Interviewer: The target is a GntR family transcriptional regulator from Anaerococcus, and the binder is a nanobody.

Target sequence: MFLEIDFKSDLPIYEQIRRGIIIGLANGQINPGDKLPSVREMAENIGINLHTVNKAYKLLEADGVLTMDRRYGSLISEEKNAMKDFDADKISGELDYLLAICKLKGLKKEDFINHINKKWENKND

Starting design: QLQLVESGGGLVQAGGSMRLSCAASRNIINALMGWHRQAPGKQRELVAKISRGSDDYADSVKGRFTISRDNTKNTVYLQMNSLKVEDTAVYYCAALVSPLGPLYWGQGTQVTVSS

Folding the sequences together gives this model.
């Protein structure tokens, strides 16, 4: 799914941009070696301030998803294991919270597992 | 490769209403759509934008303008109420269909608000 920015969300816009790029890379909407727009171009395209985009790009660089180069611009990393140093405990914590919500909403385990299987097959929206 | 065609502009008296339409040549469900305007002698400015999940507006039009879309018709609308002479401009539809860009632009439709 393309960058779905919610301008009214409690989630900061820079985090929404960061997550959207990561999801796009995982789903094949964005490919290793792709050139993102410059910080200024992206800010203009979305209609947000330049500082917000710069913060998102800096976080993506720290994640190993993006390389910011003065000569070549902002490139999606060609490393096959982007996010390889991402804290596994954070993954577990996010899953714990999601599962708790699903259980409280009365979702069945089998339905949840089936949904995971479908999303894992990398079907682009 | 994406074509955008605006329509619905024209002459309207101050205080009046007008609805602009932007027809896209293909599916826009996942696009960030926007309306921009350029008044005589001024730079083009963003007026309203709509993503799949939300909309947002320039301060100068909040409460008077509403952006919406009909994905079955690949069409975006701008409902303009309580129009002011200052709203006189060429209105352009824009689409961002990839995070990589570029923005696609329509040719524009003239809106003229007379006092």
């Amino acid at each position: 799914m393309f960058l779905e920015i919610d301008f009214k969300s409690d989630l900061p816009i820079y985090e929404q941009i960061r997550r959207g790029i990561i999801i796009g890379l995982a789903n094949g909407q964005i490919n290793p070696g792709d050139k993102l727009p410059s910080v200024r171009e992206m800010a203009e395209n979305i209609g947000i301030n330049l500082h917000t985009v710069n913060k998102a790009y800096k976080l993506l660089e720290a994640d190993g998803v993006l390389t910011m180069d003065r000569r070549y611009g902002s490139l999606i990393s060609e490393e096959k294991n982007a996010m390889k140093d991402f804290d596994a405990d954070k993954i577990s914590g996010e899953l714990d919270y999601l599962l708790a919500i699903c259980k409280l909403k009365g979702l069945k385990k089998e339905d949840f597992i089936n949904h995971i299987n479908k999303k894992w097959e990398n079907k682009n929206d | 490769q994406l074509q955008l065609v605006e329509s619905g502009g024209g002459l309207v008296q101050a205080g009046g209403s007008m609805r602009l339409s932007c027809a896209a040549s293909r599916n826009i469900i996942n696009a960030l759509m926007g309306w921009h305007r350029q008044a005589p002698g001024k730079q083009r400015e963003l007026v309203a934008k709509i993503s799949r999940g939300s909309d947002d507006y320039a301060d100068s039009v909040k409460g008077r303008f509403t952006i919406s879309r009909d994905n079955t018709k690949n069409t975006v609308y701008l409902q303009m109420n309580s129009l002011k002479v200052e709203d006189t401009a060429v209105y352009y539809c824009a689409a961002l269909v990839s995070p990589l860009g570029p923005l696609y632009w329509g040719q524009g439709t003239q809106v003229t608000v007379s006092s």

How does this design sit on the target?

Designer: All structures and binding outcomes here are computed, not measured. Numbering is sequential along each chain, with no antibody scheme. The binder's CDR2 loop lies along target residues Glu4 to Lys8, and CDR1 meets the target's Phe7 and Ile46. CDR3 reaches target Phe2, Leu3, Ile30, Asp34, Leu36 and Asn45, while the framework touches target Gly47.

Interviewer: What does the first replacement in the binder, p.Gly53Ser, do?

Designer: Gly53, in CDR2, has no lasting contact with the target. Serine is predicted to boost binding and is carried forward. Its backbone and side chain both hydrogen bond to target Glu4. The binder's Ser51 and Arg52 also gain hydrogen bonds to that glutamate, though Arg52 loses its packing there. This polar network probably accounts for the gain.

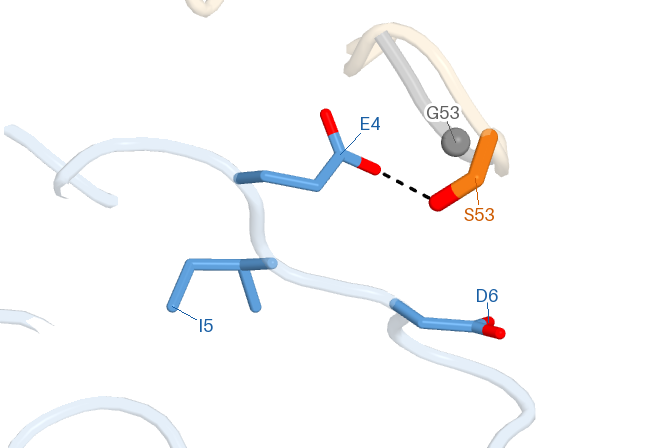
The p.Gly53Ser site, with the old residue in gray, the new one in orange, and target Glu4, Ile5 and Asp6 in blue. Each close-up shows one of several predicted models, with close polar atoms joined by dashes; a bond that most other predictions lack is treated as absent in the text.

Interviewer: Each round builds on the best design so far. What about p.Leu32Ile?

Designer: Leu32, in CDR1, rests against target Phe7 and Ile46. Predicted affinity is far lower with isoleucine, so leucine stays. The variant has no reliable modelled pose, but branching next to the backbone may fit this hydrophobic patch poorly.

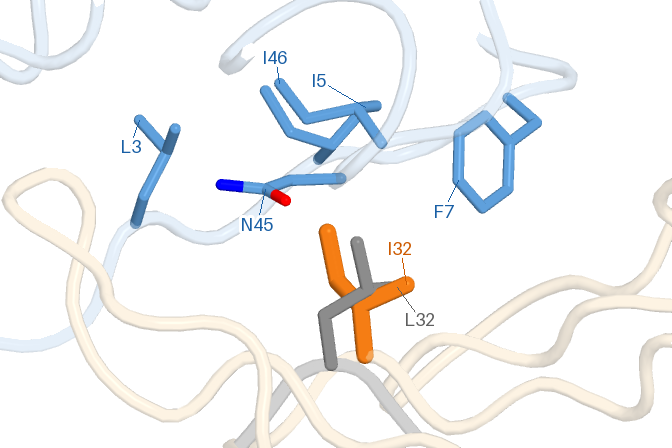
The p.Leu32Ile site with target Leu3, Phe7 and Ile46.

Interviewer: And p.Ser54Gly, back in CDR2?

Designer: Ser54 hydrogen bonds to the target backbone at Ile5 and Phe7 and lies against Asp6. Glycine is predicted to diminish binding sharply and is dropped. The binder's placement becomes uncertain, plausibly because glycine removes the hydroxyl and loosens the loop.

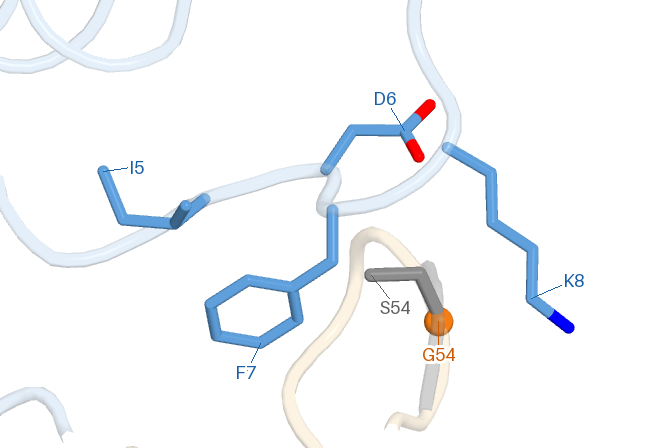
The p.Ser54Gly variant laid onto the earlier design's pose, beside target Ile5, Asp6, Phe7 and Lys8.

Interviewer: What happens with p.Pro99Ile in CDR3?

Designer: Pro99 contacts target Phe2, Leu3 and Ile30. Predicted affinity is higher with isoleucine, which joins Ser53 in the best design so far. Ile99 nestles among target Met1, Leu3, Met42 and Ile46. Its backbone hydrogen bonds to that of Met1, as does the binder's Ser98 side chain. Isoleucine likely helps by reaching further into this hydrophobic cluster and by supplying the backbone NH that proline lacks.

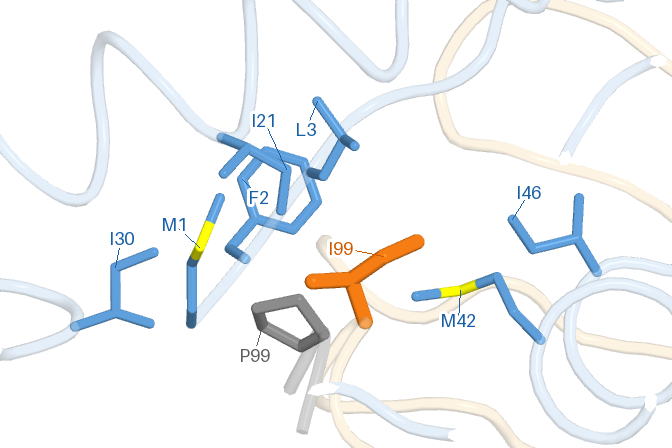
The p.Pro99Ile site among target Met1, Phe2, Leu3, Ile30, Met42 and Ile46.

Interviewer: How does its neighbour respond to p.Leu100His?

Designer: Leu100 now leans on target Ile30 and Leu36. Histidine is predicted to diminish binding greatly, and leucine is retained. No trustworthy pose emerges, though a polar ring seems a poor partner for those aliphatic side chains.

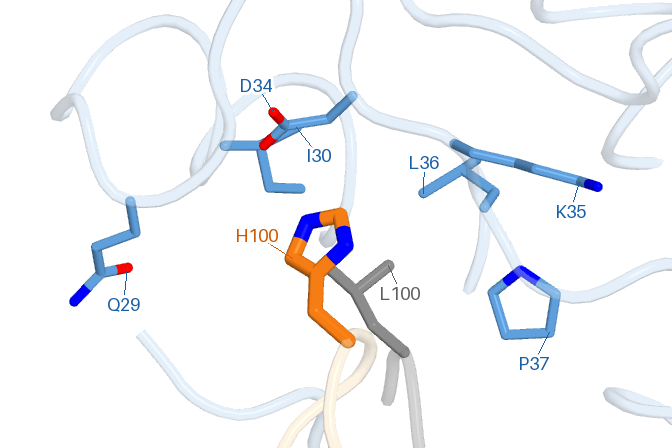
The p.Leu100His site with target Ile30, Asp34, Leu36 and Pro37.

Interviewer: What does p.Leu96Asp do?

Designer: Leu96, in CDR3, lies against Asn45 on a target helix. With aspartate, predicted affinity is much lower, so it is set aside. The complex cannot be modelled with confidence; the cost of partly burying a charge is one possible cause.

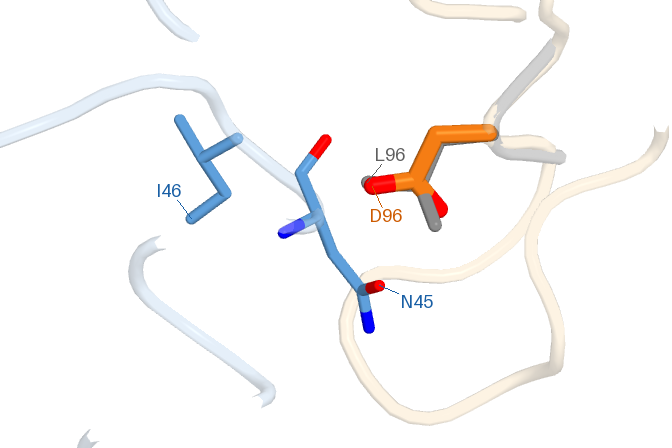
The p.Leu96Asp variant laid onto the earlier design's pose, near target Asn45 and Ile46.

Interviewer: How does p.Ser53Tyr compare?

Designer: Ser53 holds target Glu4 through both backbone and side chain. Tyrosine is predicted to diminish binding, so serine remains. Tyr53 still hydrogen bonds to Glu4 and packs against it and target Asp6, and some contacts appear elsewhere. However, binder residues 52 and 53 lose their backbone bonds to Glu4, Ser51 loses its bond too, and Ser54 releases target Ile5. The ring seems to disturb a network that serine fits.

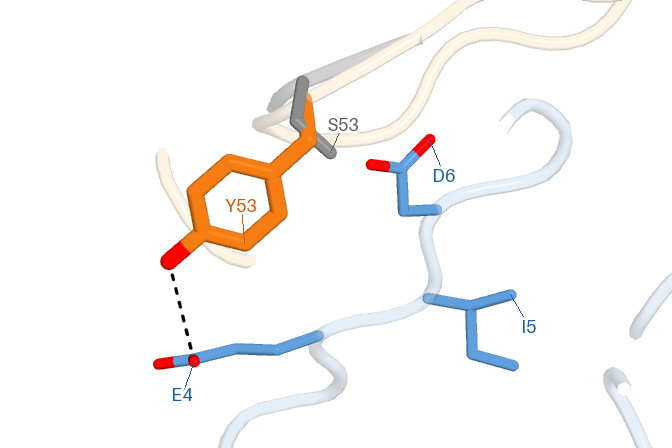
The p.Ser53Tyr site beside target Glu4, Ile5 and Asp6.

Interviewer: What about p.Leu32Val?

Designer: Leu32 spans target Phe7 and Ile46. Predicted affinity is far lower with valine, and leucine keeps its place. Val32 contacts target Leu3 instead, while the binder's Leu96 picks up Ile46. Valine and isoleucine both branch close to the backbone, suggesting that this site needs leucine's shape as well as its hydrophobicity.

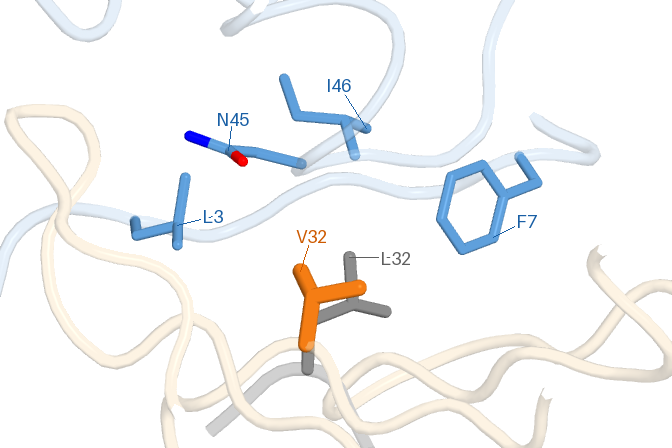
The p.Leu32Val site with target Leu3, Phe7, Asn45 and Ile46.

Interviewer: This round applies p.Ser54Gly with Ile99 present. How does it fare?

Designer: Ser54 still bonds to the backbone of target Ile5 and Phe7 and touches Asp6. Glycine is again predicted to diminish binding severely and is discarded. This time there is a pose, in which Gly54 makes no stable contact and the binder's Ser51 and Arg52 lose hydrogen bonds to target Glu4. Ser54 appears to steady its neighbours too.

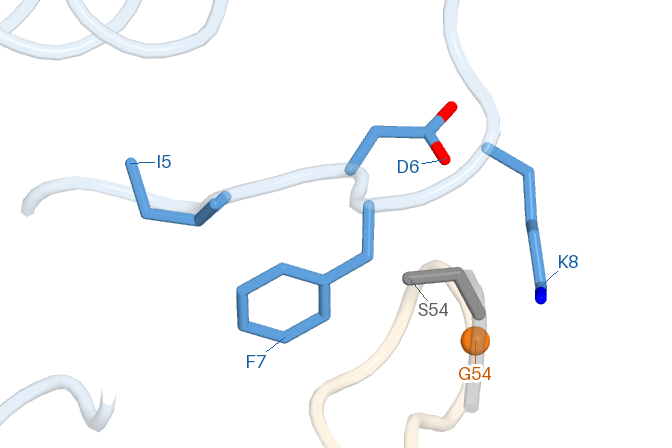
The p.Ser54Gly site alongside target Ile5, Asp6, Phe7 and Lys8.

Interviewer: And p.Leu96Lys?

Designer: Leu96 covers target Asn45. Lysine leaves predicted affinity much lower, so leucine stays. There is no dependable pose to inspect, but with both charges faring badly, the position probably prefers a nonpolar side chain.

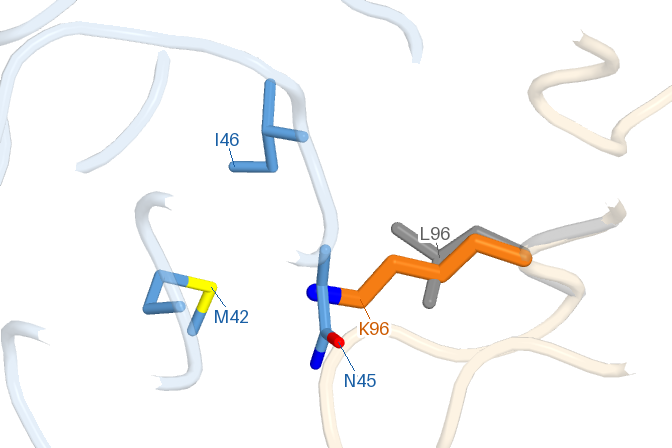
The p.Leu96Lys variant laid onto the earlier design's pose, near target Met42, Asn45 and Ile46.

Interviewer: What follows from p.Asn30Pro in CDR1?

Designer: The binder's Asn30 touches target Phe2. Proline is predicted to diminish binding and is not kept. It has no persistent contact, and although the binder's Ala31 now meets target Met1, Ser98 and Ile99 lose their hold on that residue. A stiffer CDR1 may shift how the target's N-terminus sits against CDR3.

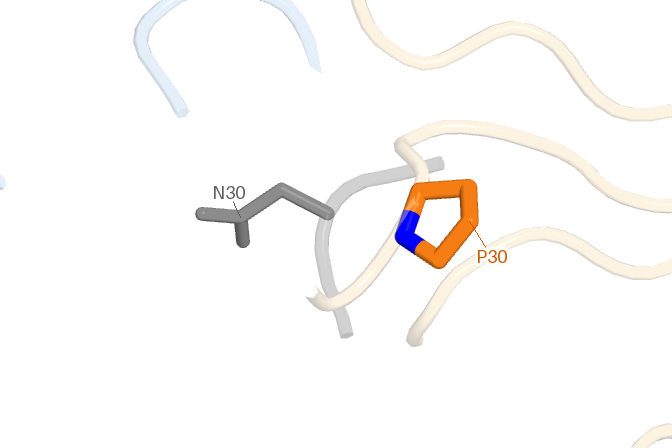
The p.Asn30Pro site, with the old binder laid onto the new pose and no target residue close enough to be drawn.

Interviewer: What is the result of p.Leu103Tyr?

Designer: Leu103, in CDR3, also sits against target Asn45. Predicted affinity is far lower for tyrosine, leaving the best design so far unchanged. The ring may be too bulky here, but without a credible pose that is conjecture.

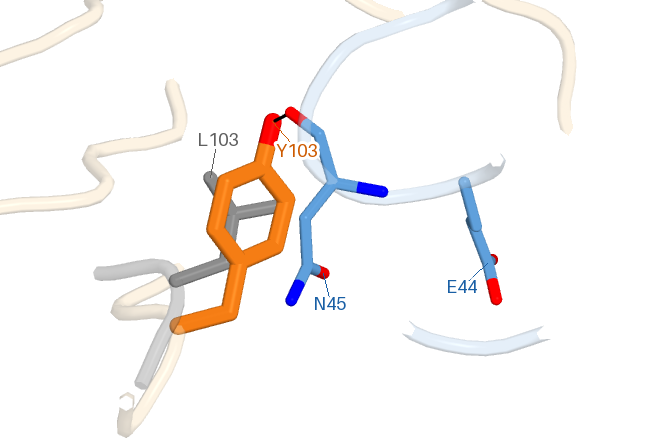
The p.Leu103Tyr site next to target Glu44 and Asn45.

Interviewer: How about p.Ile99Asp?

Designer: Ile99 contacts target Met1, Leu3, Met42 and Ile46, with a backbone bond to Met1. Aspartate is predicted to diminish binding heavily, so isoleucine is retained. The binding geometry is unresolved; presumably a carboxylate gives up water with nothing to compensate in this oily cluster.

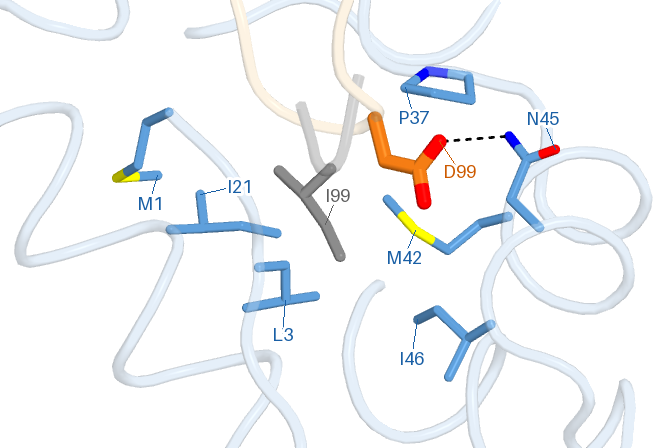
The p.Ile99Asp site among target Met1, Leu3, Ile21, Met42 and Ile46.

Interviewer: And p.Gly101Asp?

Designer: Gly101, in CDR3, has no regular partner on the target. Predicted affinity is higher with aspartate, which is carried forward with Ser53 and Ile99. Asp101 only grazes target Asn45, so its own contacts do not explain the gain. Elsewhere, the binder's Arg52 gains packing against target Phe2 and Glu4, and Ser98 against target Met1. Replacing a flexible glycine may help settle the loop.

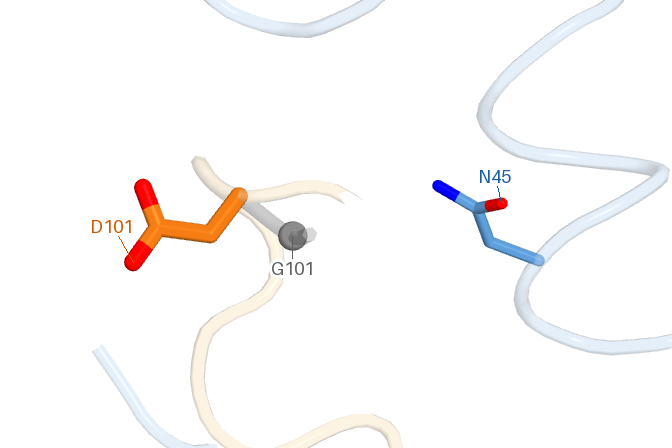
The p.Gly101Asp site near target Asn45.

Interviewer: What does p.Ile99Leu change?

Designer: In the best design so far, Ile99 meets target Met1, Leu3, Ile21 and Met42 and bonds to the Met1 backbone. Leucine is predicted to diminish binding, so isoleucine stays. Leu99 touches target Leu3, Met42 and Ile46 but gives up Met1 and Ile21, and the binder's Asn30 and Arg52 lose packing too. Hydrophobicity alone seems insufficient, with isoleucine's shape better at holding the target's N-terminus.

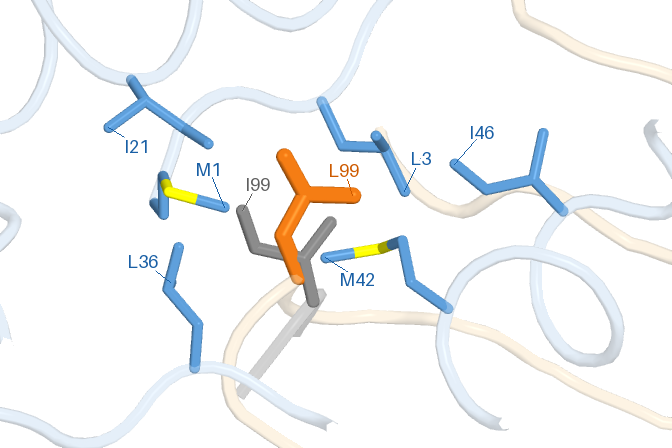
The p.Ile99Leu site with target Met1, Leu3, Ile21, Met42 and Ile46.

Interviewer: What happens in CDR2 with p.Arg52Gln?

Designer: Arg52 lies against target Phe2 and Glu4, forming a salt bridge and a backbone hydrogen bond with the latter. Predicted affinity is about the same, and arginine remains. Gln52 preserves everything but the salt bridge, which suggests that the charge pairing adds little.

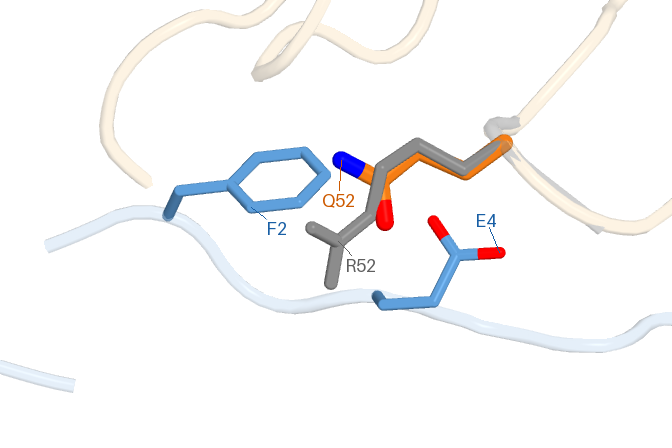
The p.Arg52Gln site beside target Phe2 and Glu4.

Interviewer: How does p.Ser98Thr fare?

Designer: Ser98, in CDR3, touches target Met1 and hydrogen bonds to its backbone. Threonine gives lower predicted affinity and is dropped. It loses Met1 and merely brushes target Phe2, while the binder's Arg52 and Ser54 shed some packing. The added methyl group may keep the hydroxyl from lining up with the target backbone.

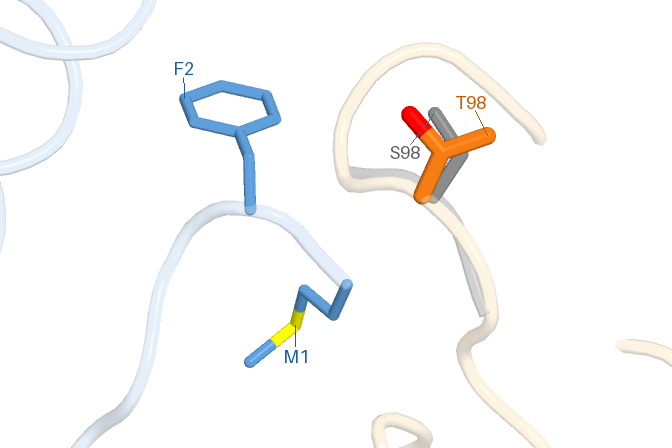
The p.Ser98Thr site with target Met1 and Phe2.

Interviewer: And p.Asp56Asn?

Designer: Asp56, in CDR2, rests on target Phe7. Predicted binding is essentially unchanged, and aspartate stays. Asn56 makes the same contact, and the binder's Lys49 gains a hydrogen bond to the backbone of target Ile46. The two side chains are similar in shape, and the charge appears dispensable.

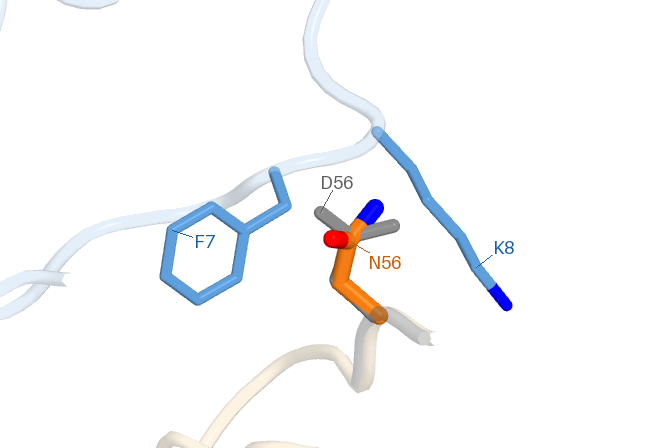
The p.Asp56Asn site near target Phe7 and Lys8.

Interviewer: What about p.Leu100Ile?

Designer: Leu100 fits against target Ile30, Asp34 and Leu36. Isoleucine is predicted to diminish binding, so leucine is kept. Ile100 only skims target Ile30 and the stretch from Asp34 to Pro37, and the binder's Arg52 and Ser98 lose packing. Taken with histidine, this suggests that the site favors a nonpolar side chain with leucine's reach.

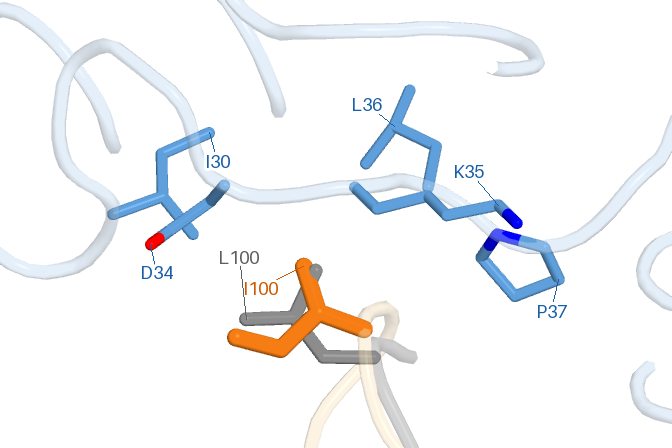
The p.Leu100Ile site with target Ile30, Asp34, Lys35, Leu36 and Pro37.

Interviewer: Which design comes out best overall?

Designer: The one carrying p.Gly53Ser/p.Pro99Ile/p.Gly101Asp. Its predicted affinity is far higher than that of the starting design, and its interface is modelled with confidence.

Final design: QLQLVESGGGLVQAGGSMRLSCAASRNIINALMGWHRQAPGKQRELVAKISRSSDDYADSVKGRFTISRDNTKNTVYLQMNSLKVEDTAVYYCAALVSILDPLYWGQGTQVTVSS

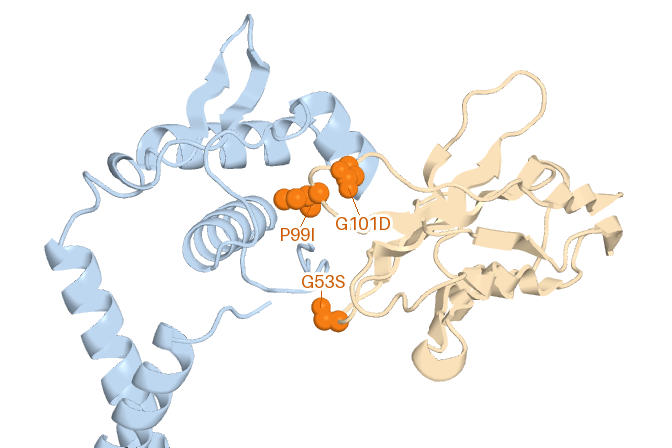
The whole final complex, with the target in pale blue, the binder in pale orange and the side chains from p.Gly53Ser/p.Pro99Ile/p.Gly101Asp as orange spheres.

Interviewer: So what does this target want from a binder?

Designer: Along the target's N-terminal stretch, the predictions favor small hydrogen-bonding side chains. Binder serines at 51, 53 and 54 engage target Glu4 and the backbone of Ile5 and Phe7, while another at 98 holds the backbone of target Met1.

They also favor aliphatic side chains of particular shapes: isoleucine at binder position 99 for the cluster around target Leu3 and Met42, leucine at 32 for target Phe7 and Ile46, leucine at 100 for target Ile30 and Leu36, and leucines at 96 and 103 over target Asn45. Aspartate is preferred to glycine at binder position 101, probably for an indirect reason, while 52 and 56 tolerate neutral amides.

On the binder, the predictions argue most strongly against charge at 96, aspartate at 99, histidine at 100, tyrosine at 103, glycine at 54, and isoleucine or valine at 32. Tyrosine at 53 and proline at 30 also carry a cost. So do threonine at 98, leucine at 99 and isoleucine at 100, where even a close chemical relative is predicted to bind less well.